# Mutating a nanobody against a GIY-YIG domain-containing protein

The starting design was a 122-residue nanobody (VHH) modelled against a GIY-YIG domain-containing protein from Bacteria candidate phyla. All structures and effects described here came from computational prediction, not from measurement.

Target sequence: MPSNTTSRVFFYIYILRSLTDGKNYIGYTNNLKRRIKEHEHGLSFSTKFRLPFKLIYFEGCLSEQDAKRREQYLKTTQGRRFTGLRLLEYQRQSAFGTGS

Starting binder: QVQLVESGGGSVQPGESLRLSCQASGRSISSYVMAWYRQAPGKQRELVARIYPNGDAKYGDSAWGRFTISRDNTRNTVYLQMTSLNVEDTAVYYCNGLKSIIIFGEEERQYWGRGTQVTVSS

Backbone model:
């Protein structure tokens, strides 16, 4: 993206599931590839001791403020309930260890 | 695919030291959580040490204070420096790796080496 041009960029909200503790990490970014590589290499204090993770969900929108609000929501009790229902089949299959 | 090959095992007397090496191939381990496990005869496989991509390490109870795990990403190698060895350290030592972030339907596959024998006897 040209740095001096106003352009529309997606802001991503994403969920990582820790294979160490079984709990989620929720974040947002305007560059998902870069942010994932930062987690991957232990460069994020919030996740470095909980590696490894699995990327289990992301969504995008065109407003940073909407992304921030969504991230905050997903960290609430209601947001955790949403996540559980949104990923119901994925989590059922992962819990049963169906394999390939 | 990642292949792991351990070396450096052998027979030593109590109190002596050994350095184990794990050579990885197929992919860079820079984005992998690497570990050493061991299995003594008749016992369950247990974690000895784990090292994260940023170099931080965690140790199992049996290794604390005596063993040091390290990694050299440029040589694609993980090491286990063992000191003050005793008879209870006799086991087959295994190198282990798992990608630190799994994406796009990648399998949660752990990669294991074939192991290297460490024997401590007087």
């Amino acid at each position: 993206m040209p740095s001096n041009t106003t352009s529309r960029v997606f802001f991503y909200i994403y969920i990582l599931r820790s294979l160490t503790d079984g709990k989620n990490y929720i974040g947002y970014t305007n560059n998902l590839k870069r942010r994932i590589k930062e987690h991957e290499h232990g460069l994020s204090f919030s996740t470095k001791f909980r590696l490894p993770f699995k990327l289990i969900y992301f969504e995008g929108c065109l407003s940073e403020q909407d992304a921030k609000r969504r991230e905050q929501y997903l960290k609430t009790t209601q947001g955790r309930r949403f996540t559980g229902l949104r990923l119901l089949e994925y989590q059922r299959q992962s819990a049963f260890g169906t394999g390939s | 695919q990642v292949q792991l090959v351990e070396s450096g095992g052998g027979s030593v007397q109590p109190g002596e030291s050994l350095r184990l090496s794990c050579q990885a191939s197929g992919r860079s381990i820079s984005s992998y959580v690497m570990a050493w496990y061991r299995q003594a005869p008749g016992k369950q496989r247990e974690l000895v040490a784990r090292i994260y991509p940023n170099g931080d390490a965690k140790y199992g109870d049996s290794a604390w204070g005596r063993f040091t795990i390290s990694r050299d990403n440029t040589r694609n190698t993980v090491y286990l420096q063992m000191t003050s060895l005793n008879v209870e350290d006799t086991a087959v030592y295994y190198c282990n790796g798992l990608k630190s972030i799994i994406i796009f339907g990648e399998e949660e596959r752990q990669y294991w080496g074939r192991g290297t024998q460490v024997t401590v006897s007087s």

Residues are numbered sequentially along each chain, not by an antibody scheme. The binder's CDR3 lay along a target strand, with S100 and I102 making backbone hydrogen bonds to the target's F53 and L55. Between them, I101 rested against the target's I36, H39, E40 and F53, while nearby E108 formed a salt bridge with target K54. CDR1 and CDR2 covered the target's E40 to G42, F49, L51 and P52.

Each round mutated the best design so far, called the reference.

## Round 1: S31T and D56L

The binder's S31 (CDR1) hydrogen-bonded to target E40, and its D56 (CDR2) lay against target F49. Together, S31T and D56L were predicted to make binding neither tighter nor looser, and neither was kept. T31 touched target E40 and H41 without the hydrogen bond, while L56 stayed on F49. Added packing may have offset the lost bond.

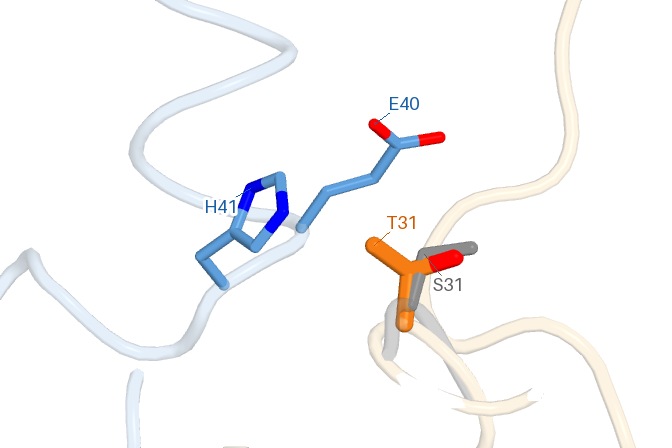
S31T beside target E40 and H41, with the old side chain in gray, the new one in orange and target residues in blue. Here and below, any dashes link polar atoms that lie close in one sampled model; the description keeps to bonds found in a majority of the models.

## Round 2: D56L

D56L was next applied alone, replacing the aspartate beside target F49. With it in place, the binder matched the reference in predicted binding and was not retained. L56 contacted target K48 as well as F49, but a hydrophobic side chain evidently offered no net advantage here.

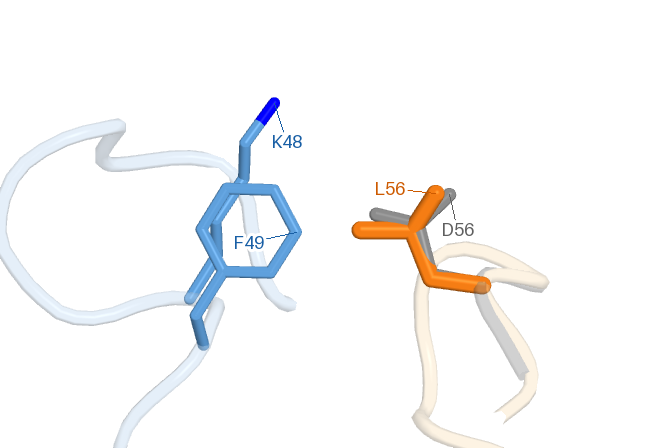
D56L with target K48 and F49.

## Round 3: E107L

E107L changed a CDR3 glutamate that had no steady contact with the target. The result was a predicted loss of binding, and the mutation was dropped. The variant could not be placed reliably on the target. Contacts did not explain this, although an effect on the loop's shape or charge was possible.

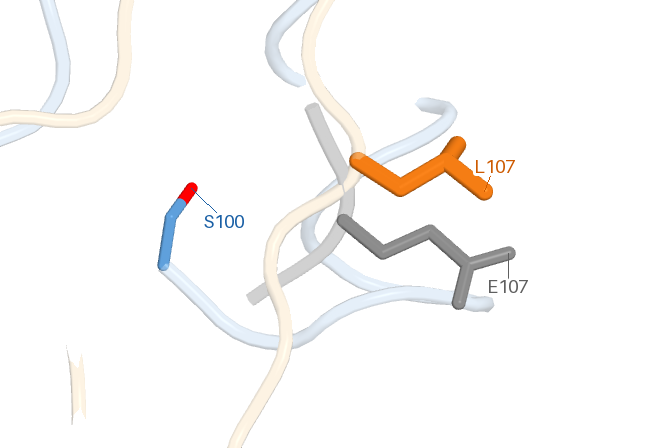
E107L with the target's own S100.

## Round 4: V33Y and I101R

The binder's V33 (CDR1) touched target L51 and P52, and I101 (CDR3) sat against target I36, H39, E40 and F53. In the predictions, V33Y with I101R appeared to compromise binding severely, and both were discarded. No dependable binding arrangement emerged. A bulky ring at 33 or a charge in the partly hydrophobic site around 101 could have been responsible.

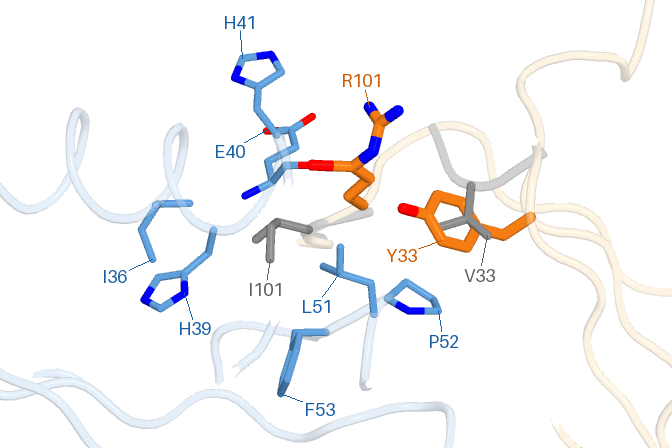
V33Y and I101R with target I36, H39, E40, H41, L51, P52 and F53.

## Round 5: K99L

K99L replaced a CDR3 lysine that only grazed target E40 and P52. It seemed to hurt predicted binding and was not kept. L99 retained just a faint contact with P52, although the binder's N54 gained a hydrogen bond to the backbone of target G42. Removing a positive charge near the acidic E40 may have outweighed that gain.

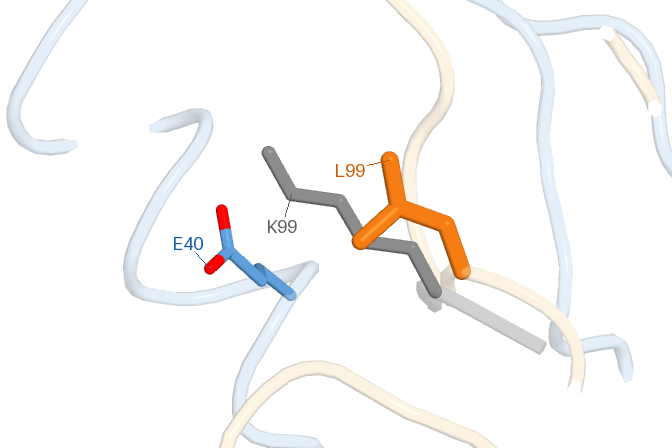
K99L with target E40.

## Round 6: P53Y

The binder's P53 (CDR2) rested on target H41 and L51. Compared with the reference, the P53Y variant showed a loss of predicted affinity and was set aside. Y53 kept the H41 contact but lost L51. The compact proline probably fitted between them better, and may also have held the loop in shape.

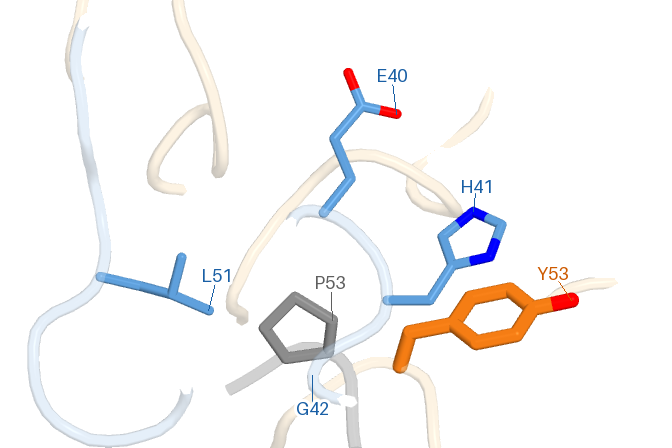
P53Y with target E40, H41, G42 and L51.

## Round 7: S100E and I101T

The binder's S100 touched target E40 and L51 and hydrogen-bonded to the backbones of E40 and F53, while I101 occupied the adjoining site. S100E with I101T likely made a far looser binder, according to the model, and neither was kept. The complex could not be modelled with confidence. Glutamate may have crowded or repelled target E40, and threonine offered less hydrophobic surface, but their effects could not be separated.

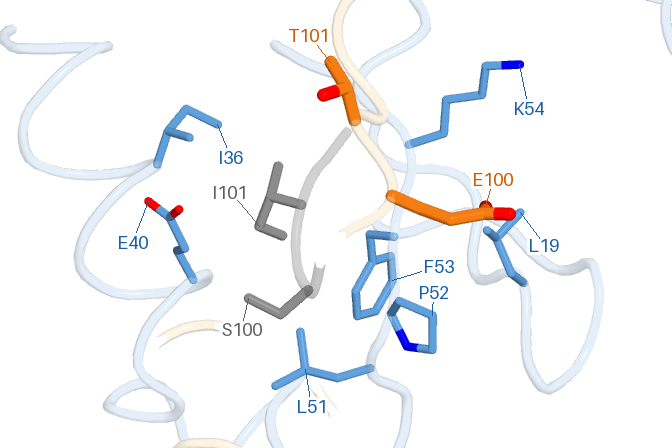
S100E and I101T, laid onto the earlier design's pose, with target L19, I36, E40 and L51 to K54.

## Round 8: S100K

S100K put a long, positive side chain in place of the binder's serine beside target E40 and L51. The variant fell far short of the reference in predicted binding and was rejected. Its position on the target was uncertain. A charge complementary to E40 was not enough, suggesting that the site needed a small side chain, the serine hydroxyl, or both.

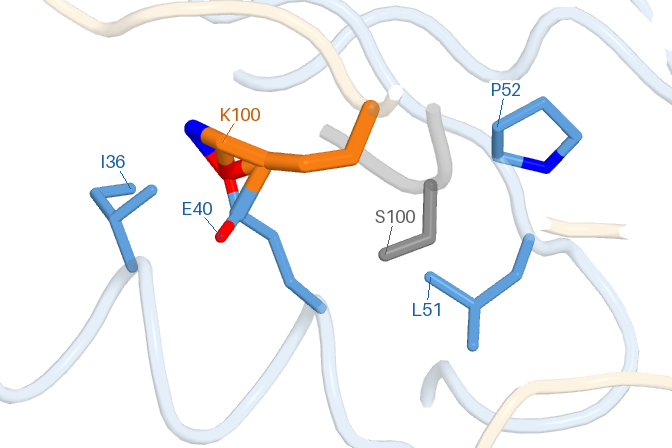
S100K with target I36, E40, L51 and P52.

## Round 9: S30R

The binder's S30 (CDR1) made only marginal contact with target H41. For S30R, the computed result was a gain in binding, and this variant became the reference.

R30 packed against H41. Elsewhere, the binder's S31 gained a hydrogen bond to H41, N54 gained one to the backbone of target G42, and D56 formed a salt bridge with target K48, while V33 lost its contact with target P52. The longer side chain may have settled CDR1 and CDR2 against this end of the helix.

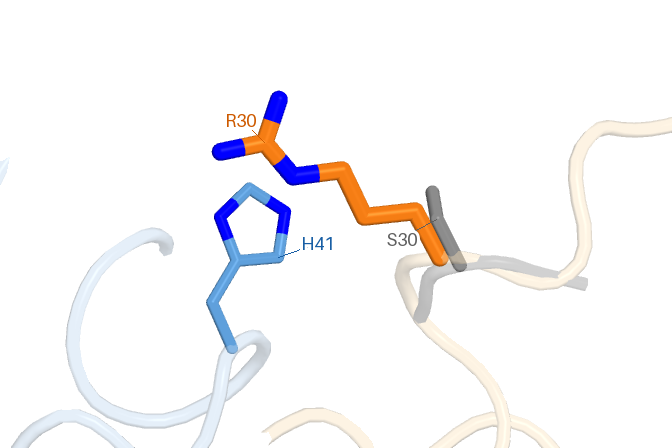
S30R with target H41.

## Round 10: L98Q

L98Q replaced a CDR3 leucine that lay against target P52. It appeared to boost predicted binding and was carried forward with S30R. Q98 touched the same proline, so the contacts did not explain the gain. A polar side chain may simply have suited the position's surroundings better.

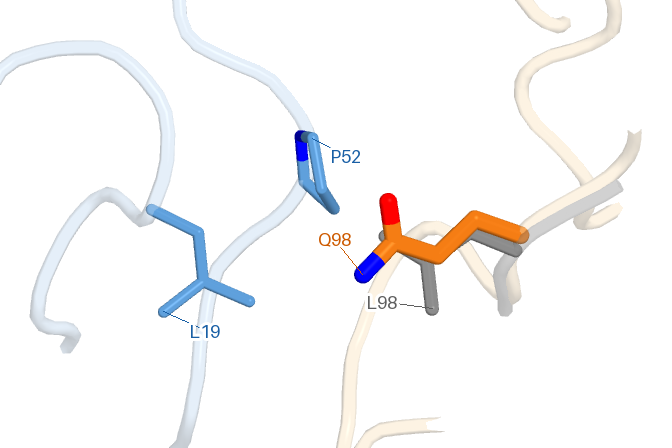
L98Q with target L19 and P52.

## Round 11: V33F and I102P

The binder's V33 touched target L51, while I102 lay against target K54 and made backbone hydrogen bonds to F53 and L55. V33F with I102P seemed to hurt predicted binding badly, and the pair was dropped. The model found no convincing placement. Proline lacks a backbone amide hydrogen and probably disrupted the strand pairing, although the larger ring at 33 may also have contributed.

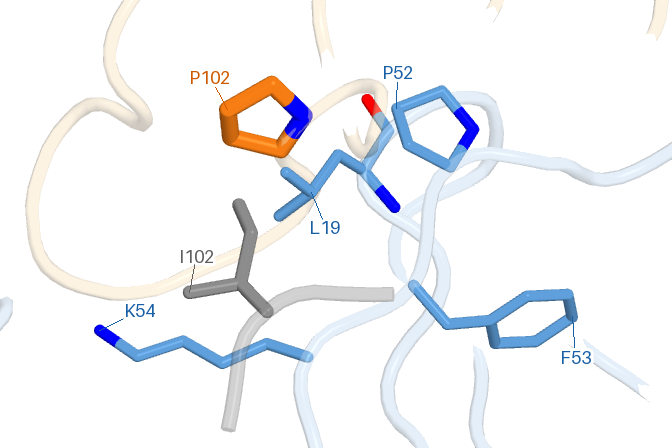
I102P, laid onto the earlier design's pose, with target L19, P52, F53 and K54.

## Round 12: F104W

In this comparison, the binder's F104 (CDR3) contacted target L55, I56 and F58. The F104W variant showed essentially no change in predicted affinity and was not adopted. W104 merely brushed L55. Losing that packing at little cost suggested that the position was peripheral to the interface.

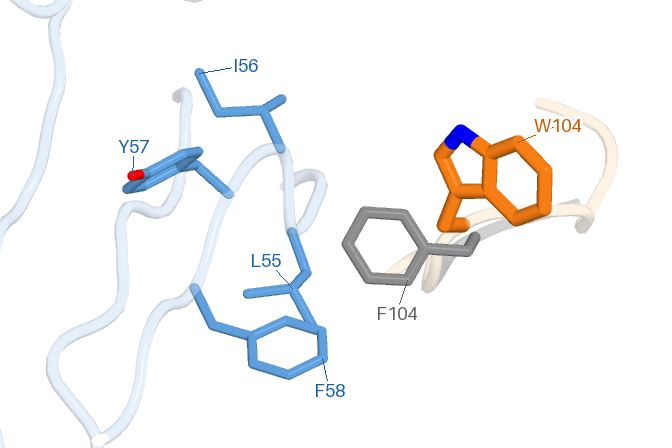
F104W with target L55, I56, Y57 and F58.

## Round 13: S31I

S31I replaced the CDR1 serine that lay against target E40. The mutation was predicted to leave binding about as tight as before, and the reference stood. I31 packed against target E40 and H41, as threonine had. The position thus seemed to tolerate branched side chains, with or without a hydroxyl.

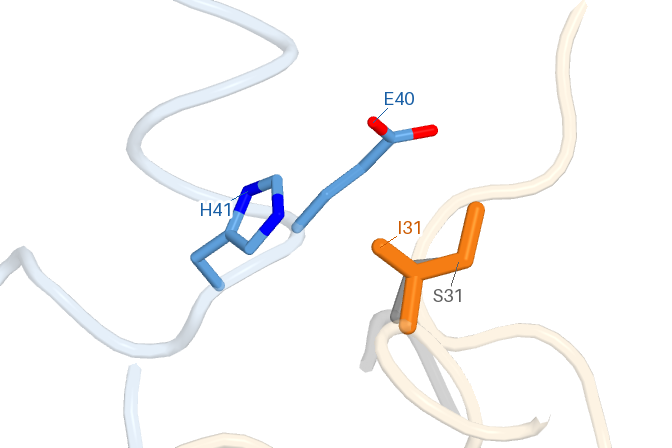
S31I with target E40 and H41.

## Round 14: N54G and R109K

The binder's N54 (CDR2) touched target G42, whereas R109 (CDR3) had no steady target contact. With N54G and R109K in place, the binder outperformed the reference in predicted binding and replaced it. G54 only skimmed target H41 and G42, and K109 likewise made no lasting contact. Glycine may have eased the CDR2 turn, but the contacts gave no explanation, and neither mutation could be credited alone.

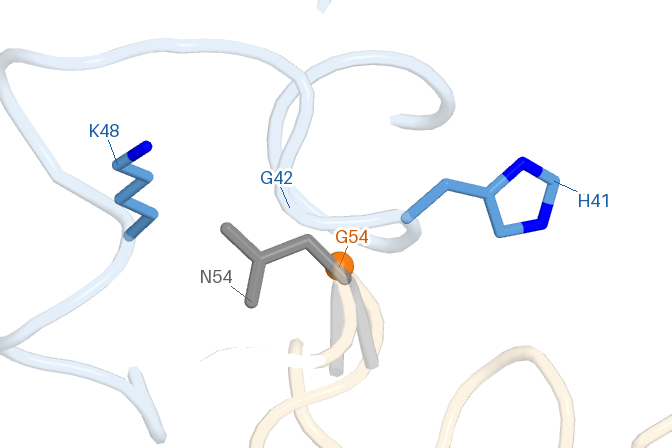
N54G with target H41, G42 and K48.

## Round 15: I101A

I101A shortened the binder's isoleucine that contacted target I36, H39, E40 and F53. The result was a large predicted loss of binding, and the isoleucine was retained. A101 still touched E40 and F53 but no longer reached I36 or H39. The binder's R30 and Y52 also lost their contacts with target H41 and L51, respectively. The isoleucine therefore appeared to act as a hydrophobic anchor that steadied the other loops.

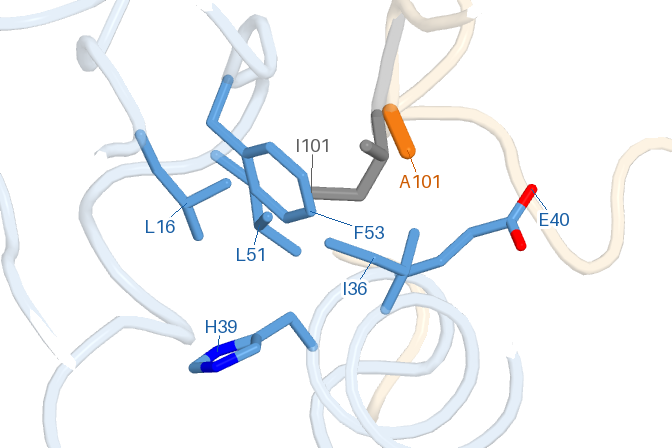
I101A with target L16, I36, H39, E40, L51 and F53.

## Round 16: S100V

S100V removed the hydroxyl from the binder's serine that hydrogen-bonded to the backbone of target E40. It appeared to compromise predicted binding heavily and was not kept.

V100 preserved the backbone pairing with target F53 and the packing against E40 and L51, but lost the bond to E40. The binder's S31 also lost its hydrogen bonds to target E40 and H41, and Y52 left target F49. Every replacement tried at 100 was larger than serine and lacked its hydroxyl, so both features may have mattered.

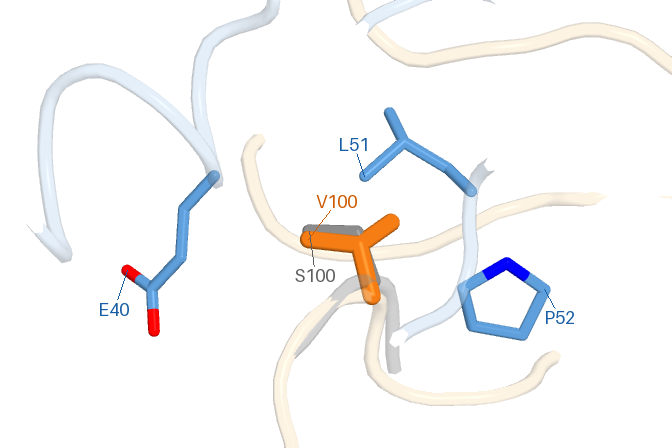
S100V with target E40, L51 and P52.

## The final design

The best design came from round 14 and carried S30R, N54G, L98Q and R109K. It was predicted to bind far better than the start, with a confidently modelled interface.

Final binder: QVQLVESGGGSVQPGESLRLSCQASGRSIRSYVMAWYRQAPGKQRELVARIYPGGDAKYGDSAWGRFTISRDNTRNTVYLQMTSLNVEDTAVYYCNGQKSIIIFGEEEKQYWGRGTQVTVSS

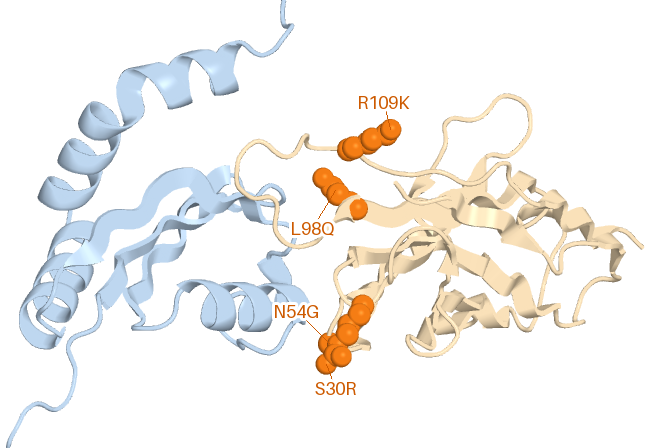
The final complex, with the target in pale blue, the binder in pale orange and the side chains that differ from the start as orange spheres.

## What the target wants from a binder

The predictions favored a CDR3 that paired with the target's F53 to L55 strand. That meant a small serine at binder position 100 to bond with the backbone of target E40, a hydrophobic isoleucine at 101 to reach target I36 and H39, and an intact backbone amide at 102.

Around this core, they favored arginine at 30 against target H41, proline at 53 against H41 and L51, and glutamine at 98 beside P52. Glycine at 54 and lysine at 109 were supported only as a pair. Binder positions 31, 56 and 104 tolerated the substitutions tried, without benefit.

The predictions argued against enlarging S100, shrinking I101, putting tyrosine at 53, or exchanging the charged K99 or E107 for leucine. Aromatic residues at 33, arginine or threonine at 101 and proline at 102 were also suspect, although each appeared only in a double mutant.